A binder for this site on the YbaK/aminoacyl-tRNA synthetase-associated domain-containing protein had to satisfy a chemically mixed surface. Polar strands and loops offered hydrogen bonds in competition with water, while aromatic and aliphatic side chains nearby offered surface to bury. All structures and binding effects described here were predicted by computation, and none was measured in a laboratory.

Target sequence: MNTQDLYENNIKLLKSLNVQFKECTSEPVLSYETAEKVRKEFGLTGTESKSLFLKAKDGKYYMFVSVEGKRADFEKIKDKLGVKISVASQEELKSQTGCEPYCAIPFGYPKEITILIDPEIYNQQKFIFSPGPTEKTIEIAGKDVEIIFSALPNNKIRL

Starting minibinder, 65 residues: MTLDELLKELEKATSPEEEIEIAKEMIKEAKGIEELEQFILQNASSPMEARIFRAALKKVLEEEQ

Backbone model:
């Protein structure tokens, strides 16, 4: 699985669920100047997703999915899972999910990855996320976030 | 400055040159590149902020070559 596959999985899922989405194409977002330009050009007002790829001591992989400004609470996650976790390497991110380094995404990766959901993702007016490529940004209505996550084949653990 | 304070300064950067200078200070404060990457991945406000830092870090490391 590679970044293009992740993108196609995201778009296919959104279309199959009849979720309306704004798809923005830009130069790769690698500076604050570029990020601001994209938000202005496309009128983006949503809350950005935050995804963090984790490895448990027993060798299982998890994707923590939350919103901008929130940190993963490793103690809470350890208590919930019953096992110590750490940030997976960026090589592991790529090999296990197809995401490029620093480009963890909220969904579209293999079902073997369990998703740790911060329920705050369900409280947003609009939700912004990457479908994989750094040239692509997607914005959806907040009401559709639960529709998407409910349809995912991945195991989900609510934090 | 702590890494937390430097990360907040990075969010206020108005140019790529400022991003690079702040990244240099973060490298000095961290015990190593791996620690710094873990810190950024855990503490960045968004994935976009983490990628911005990675781009600045990469430029700093290339310039030191």
């Amino acid at each position: 699985m590679n970044t293009q596959d992740l993108y196609e999985n995201n778009i296919k899922l959104l279309k199959s669920l009849n979720v309306q989405f704004k798809e923005c194409t830009s130069e790769p977002v690698l500076s604050y100047e570029t990020a601001e330009k994209v938000r202005k050009e496309f009128g983006l007002t949503g809350t950005e997703s935050k995804s963090l790829f984790l490895k448990a001591k027993d060798g299982k992989y998890y994707m923590f999915v939350s919103v901008e400004g929130k940190r993963a609470d490793f103690e809470k996650i350890k208590d919930k899972l019953g096992v110590k976790i750490s940030v997976a390497s960026q090589e592991e991110l790529k090999s296990q999910t197809g995401c490029e380094p620093y480009c963890a995404i909220p969904f579209g990766y293999p079902k073997e990855i369990t998703i740790l959901i911060d329920p705050e993702i369900y409280n947003q007016q609009k939700f912004i996320f990457s479908p994989g490529p750094t040239e692509k940004t997607i914005e959806i209505a907040g009401k559709d976030v639960e529709i998407i996550f409910s349809a995912l084949p991945n195991n989900k653990i609510r934090l | 400055m702590t890494l937390d304070e430097l990360l907040k300064e990075l969010e206020k950067a108005t140019s790529p040159e400022e991003e690079i200078e702040i990244a240099k200070e973060m490298i000095k404060e961290a015990k190593g590149i791996e620690e710094l990457e873990q810190f950024i991945l855990q503490n960045a406000s968004s994935p976009m902020e983490a990628r911005i830092f990675r781009a600045a870090l990469k430029k700093v490391l290339e310039e030191e070559q």

The binder lay across the site mainly through helix 3, helix 4 and the loop joining them. Each mutant was compared with the parent, the best design up to that point.

The first mutant combined L41Q, S46N and R54M. Binder L41, in helix 3, had rested against target Y102, loop residue S46 had grazed target E48, S49 and E68, and R54, in helix 4, had lain along target P101 and Y102. The mutant ranked worse. It could not be placed reliably on the target, so its contacts were unknown. A polar amide may have been a poor substitute for leucine beside the tyrosine, but any of the replacements could have been responsible.

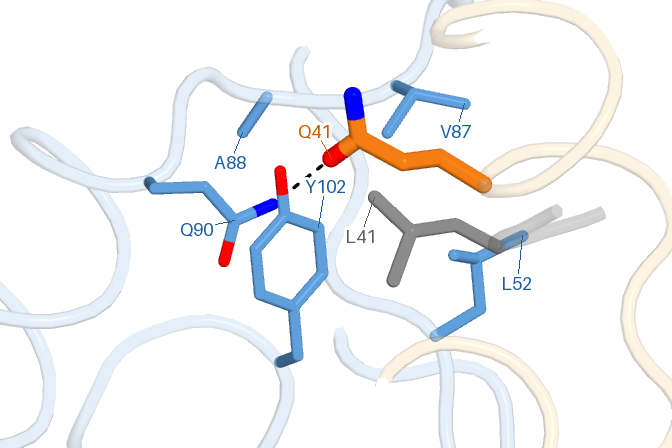
L41Q with target L52, V87, Q90 and Y102; in close-ups the old side chain is gray, the new one orange and target residues blue. These views use one predicted model apiece and draw its polar contacts as dashes; the text goes by what most predictions agree on, which may be fewer bonds.

L41Q was next paired with S45E and A55I. Besides the leucine's contact with target Y102, the parent had a backbone hydrogen bond from S45 to target G69, and A55 just reached target L30. Predicted affinity decreased, and the pose was again uncertain. The shared L41Q was a suspect, although it was never tested alone.

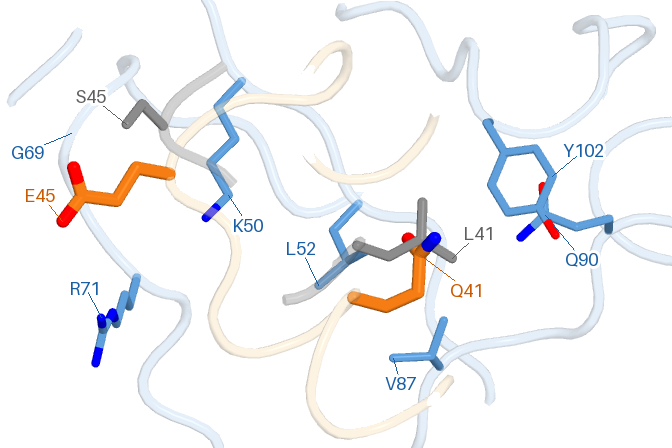
L41Q and S45E with target K50, G69, R71, V87 and Y102.

R54H replaced only the arginine lying against target P101 and Y102. Computed binding stayed about level. Histidine kept the Y102 contact without P101, while binder E37 gained a hydrogen bond to Y102 and L41 reached target V87. Arginine's length and charge therefore seemed dispensable.

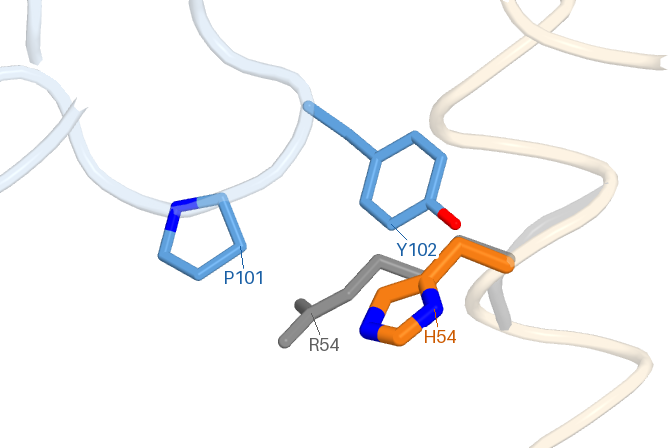
R54H with target P101 and Y102.

Another mutant carried L41I, I52L and R54Q. Binder L41 and R54 had both met target Y102, while I52, in helix 4, had nestled against target L30, S31 and Y32. The modelled interaction got weaker, and no dependable pose emerged. Leucine and isoleucine branch at different carbons, so exchanging them may have spoiled a close fit, though R54Q could also have contributed.

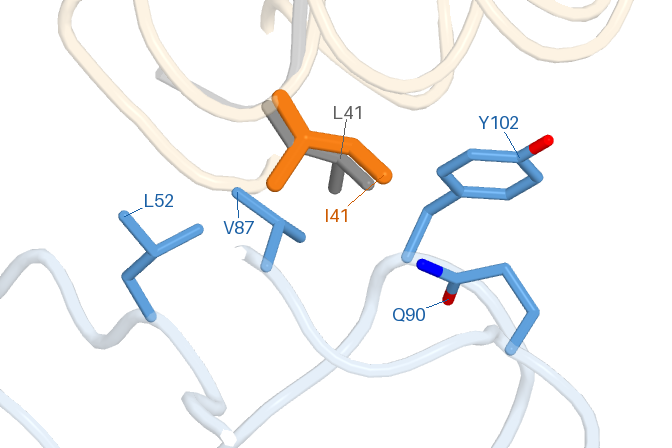
L41I with target L52, V87, Q90 and Y102.

E11Q removed a negative charge from helix 1, where the glutamate had only brushed target Y32. It was predicted to boost binding, and this mutant became the parent. Glutamine touched Y32 just as lightly. Binder E37 gained a hydrogen bond to target Y102 and L41 met V87, but both had also appeared with R54H to no benefit, so the contacts did not explain the gain.

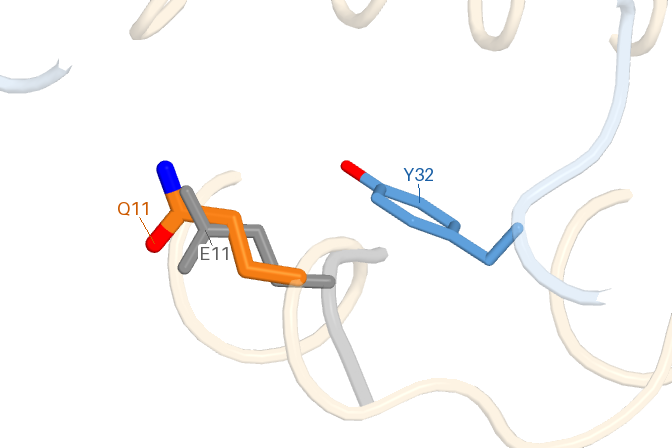
E11Q with target Y32.

I40V shortened a helix 3 residue that had no lasting contact with the target. Computed binding went down. Valine made no such contact either, but binder L10 and E49 stopped resting against target Y32, and S45 left target E68. The isoleucine may have helped hold the binder's helices in position.

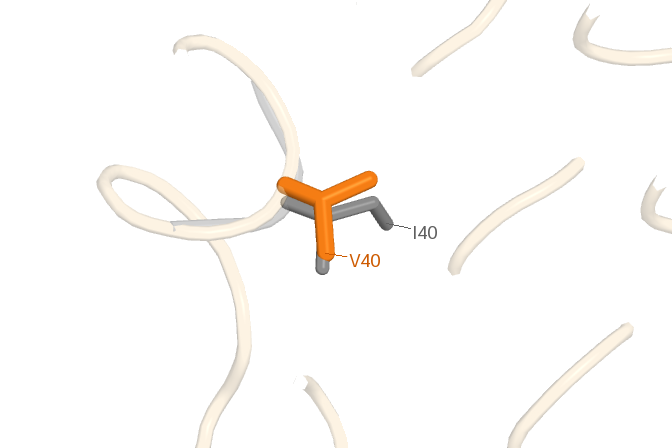
I40V, with no target residue close enough to be drawn.

E49Q neutralized a helix 4 glutamate that had both hydrogen-bonded to target Y32 and lain against it. The mutant ranked worse. Glutamine kept the hydrogen bond but lost the close packing. Binder L10 also left Y32, S45 left target E68, and R51 lost a hydrogen bond to the backbone of target Y102. The charged carboxylate was probably the better partner for the tyrosine.

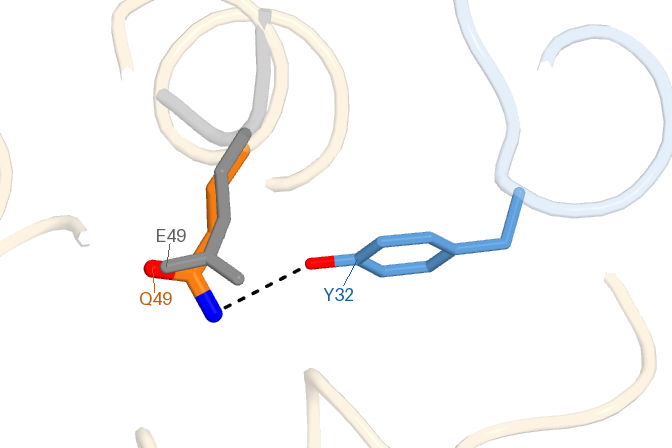
E49Q with target Y32.

P47D changed the proline at the start of helix 4, which had sat against K50 and S51 on a target strand. Predicted affinity increased greatly, making this the new parent. D47 formed a backbone-to-backbone hydrogen bond with target S49, further hydrogen bonds to S49 and S51, and one to the S51 backbone, all while staying close to K50. Proline lacks a backbone NH and a polar side chain, so aspartate probably satisfied groups on the strand that proline could only cover. Elsewhere, binder E37 reached target Q90, I40 reached Y102, and S46 took over from S45 at E68. The salt bridge from binder D4 to target R71 and the E37 hydrogen bond to Y102 were lost.

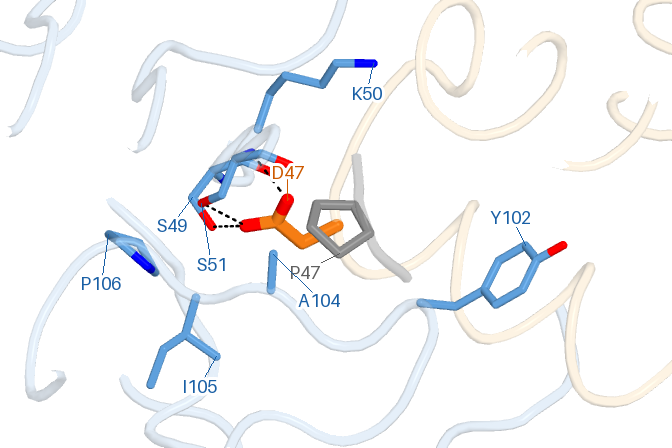
P47D with target S49, K50, S51 and Y102.

M48F put an aromatic ring in place of the neighbouring methionine, which had touched target V29 and A35. The modelled interaction was essentially unchanged. Phenylalanine lay instead against target E48, I128, F129, S130 and T137. Binder S46 moved from target E68 to hydrogen-bond with E48, and R51 bonded to the backbone of target C103. One set of contacts had apparently been traded for another of similar worth.

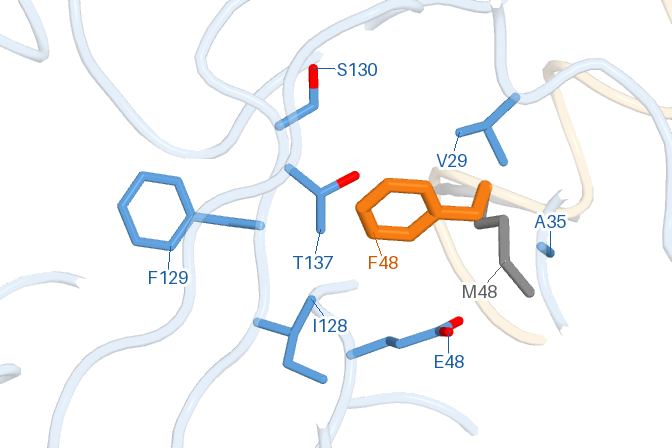
M48F with target V29, A35, E48, I128, F129, S130 and T137.

Q11E, E37G and L57F were made together. Binder Q11 had skimmed target Y32, E37 in helix 3 had leaned on target Q90 and Y102, and L57 in helix 4 had just reached Y102. The combination was predicted to diminish binding. E11 still skimmed Y32, G37 kept only a faint contact with Y102, and F57 found no stable partner. Undoing E11Q, removing the side chain at 37 and putting flexible glycine in a helix were all plausible costs.

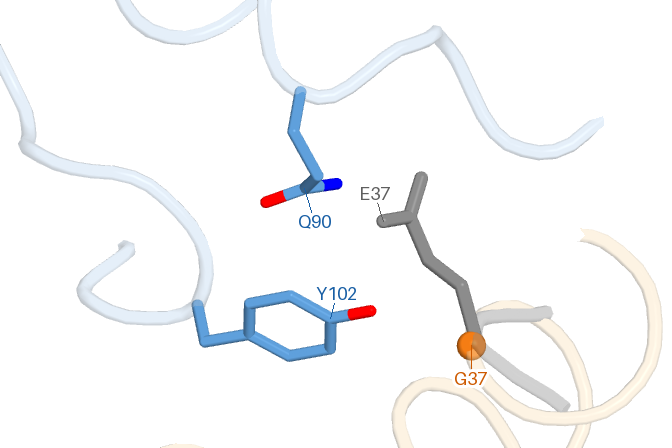
E37G with target Q90 and Y102.

The next mutant combined Q11R, L41A and N43L. Binder Q11 had been at the fringe of target Y32, and N43, ending helix 3, had hydrogen-bonded to target R71. L41 had fitted against target V87, Q90 and Y102, with a backbone hydrogen bond to K50. Computed binding went down sharply. R11 remained peripheral, A41 only grazed target L52, V87 and Q90, and L43 touched R71 without a hydrogen bond. Binder E19 also lost its packing with target Y32, and E37 with Q90. Losing both nonpolar bulk and a polar partner for R71 likely mattered, but the shares could not be separated.

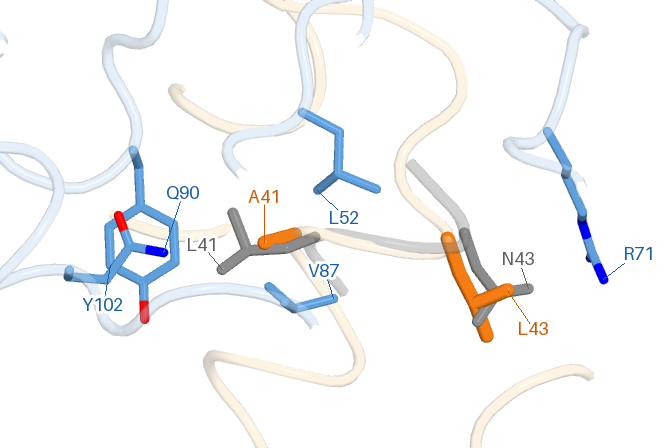
L41A and N43L with target L52, R71, V87, Q90 and Y102.

Q38K, Q42L and R54G followed. In helix 3, Q38 had made no persistent target contact, while Q42 had lain against target F74 and V87 and bonded through its backbone to K50. R54 had covered target P101 and Y102 and hydrogen-bonded to the P101 backbone. The mutant ranked better and became the parent. L42 kept the glutamine's contacts, K38 lightly touched V87, and G54 hardly reached Y102. Binder E37 regained its hydrogen bond to Y102 and F53 met target Y32, while I40 left Y102. Leucine plausibly suited the nonpolar F74 and V87 better than an amide did, although no mutant isolated it.

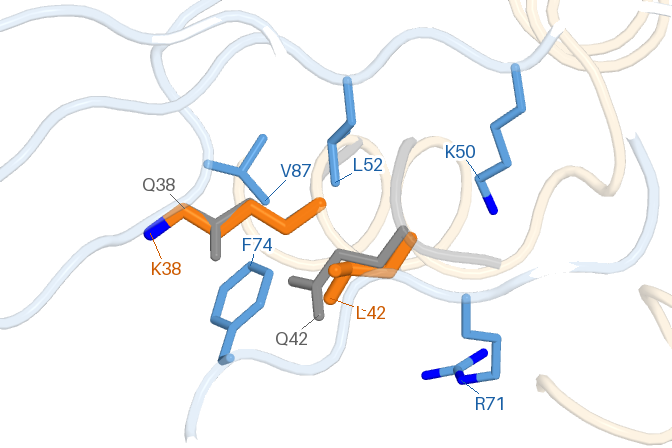
Q42L and Q38K with target K50, L52, F74 and V87.

L41M altered the leucine seated against target V87, Q90 and Y102. Predicted affinity hardly moved. Methionine retained Q90 and Y102 but not V87, suggesting that a flexible nonpolar side chain of similar size could do much the same job.

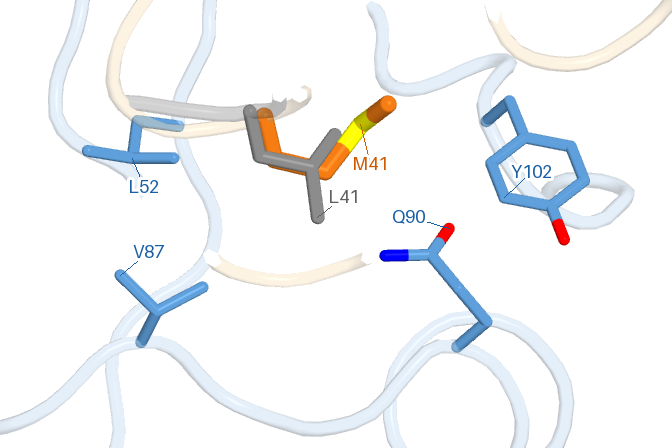
L41M with target L52, V87, Q90 and Y102.

E19L, S46N and E49D formed another mutant. Binder E19, in helix 2, had lain against target S31 and Y32 and hydrogen-bonded to the Y32 backbone. S46 had touched target E68, and E49 had both packed and bonded with Y32. The modelled interaction got weaker. L19 kept only S31, N46 added target E48, and D49 preserved the glutamate's contacts. Binder S45 gained a hydrogen bond to the backbone of target G69 and M48 reached Y32, but L41 left Y102. Leucine's inability to bond to the Y32 backbone was a likely cost, though the other replacements may have contributed.

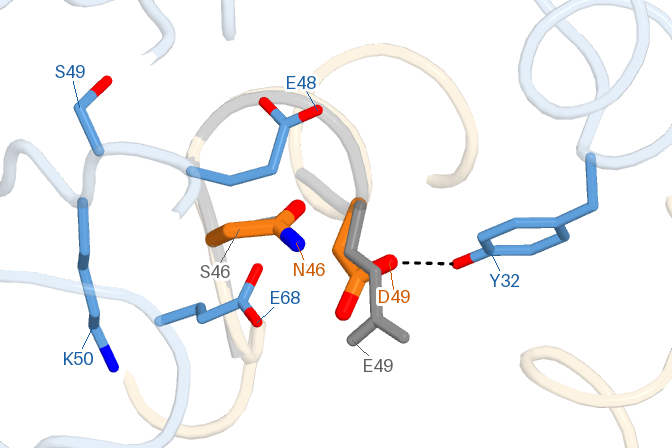
S46N and E49D with target Y32, E48, S49, K50 and E68.

L41W enlarged the side chain that met target V87, Q90 and Y102. Predicted affinity decreased. Tryptophan reached target L52, F53 and L93 as well as V87 and Q90, but gave up Y102. The wider contact apparently did not compensate for leaving the tyrosine or accommodating a bulky ring.

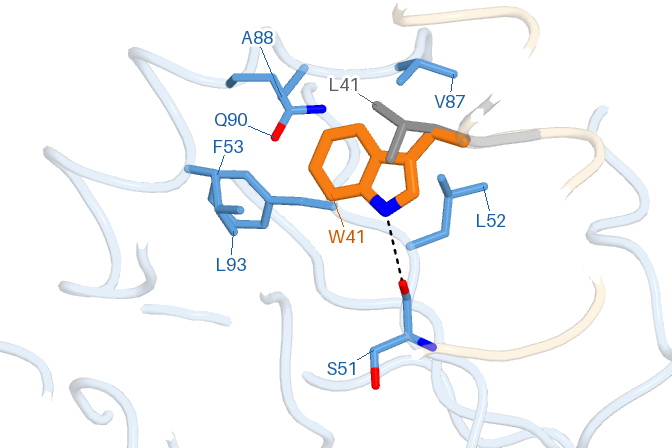
L41W with target L52, F53, V87, Q90 and L93.

P16I replaced a helix 2 proline that had rested against target S31. The mutant ranked about the same. Isoleucine had no consistent target contact, and binder L41 lost V87, so the proline's contact seemed to contribute little.

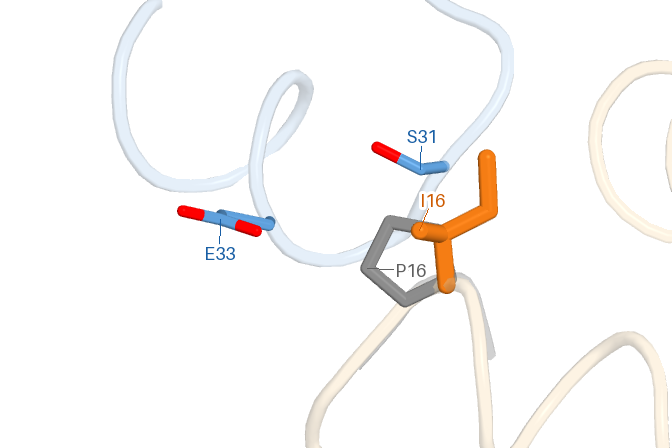
P16I with target S31 and E33.

The best design overall carried E11Q, Q38K, Q42L, P47D and R54G. It ranked far better than the starting binder, and its interface was predicted with confidence.

Final sequence: MTLDELLKELQKATSPEEEIEIAKEMIKEAKGIEELEKFILLNASSDMEARIFGAALKKVLEEEQ

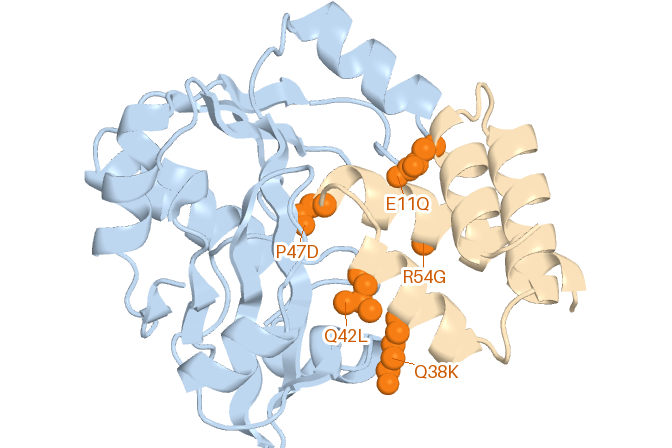
The final complex, with the target pale blue, the binder pale orange and side chains that differ from the start as orange spheres.

The predictions favored a binder that hydrogen-bonded to the target's S49 to S51 strand, above all through aspartate at binder position 47, supported by backbone bonds from positions 42 and 44 to target K50. Beside this, they favored medium-sized nonpolar side chains: leucine or methionine at 41 against target Q90 and Y102, and probably leucine at 42 against F74 and V87. Around target Y32, they preferred glutamate to glutamine at binder 49, and the reverse at 11. Binder E19, E37, N43 and I52 appeared worth keeping, although each was changed only alongside other residues. Positions 16, 48 and 54 tolerated the single replacements tried. The predictions argued against proline at 47, valine at 40 and tryptophan at 41, and less certainly against a small, polar or beta-branched side chain at 41.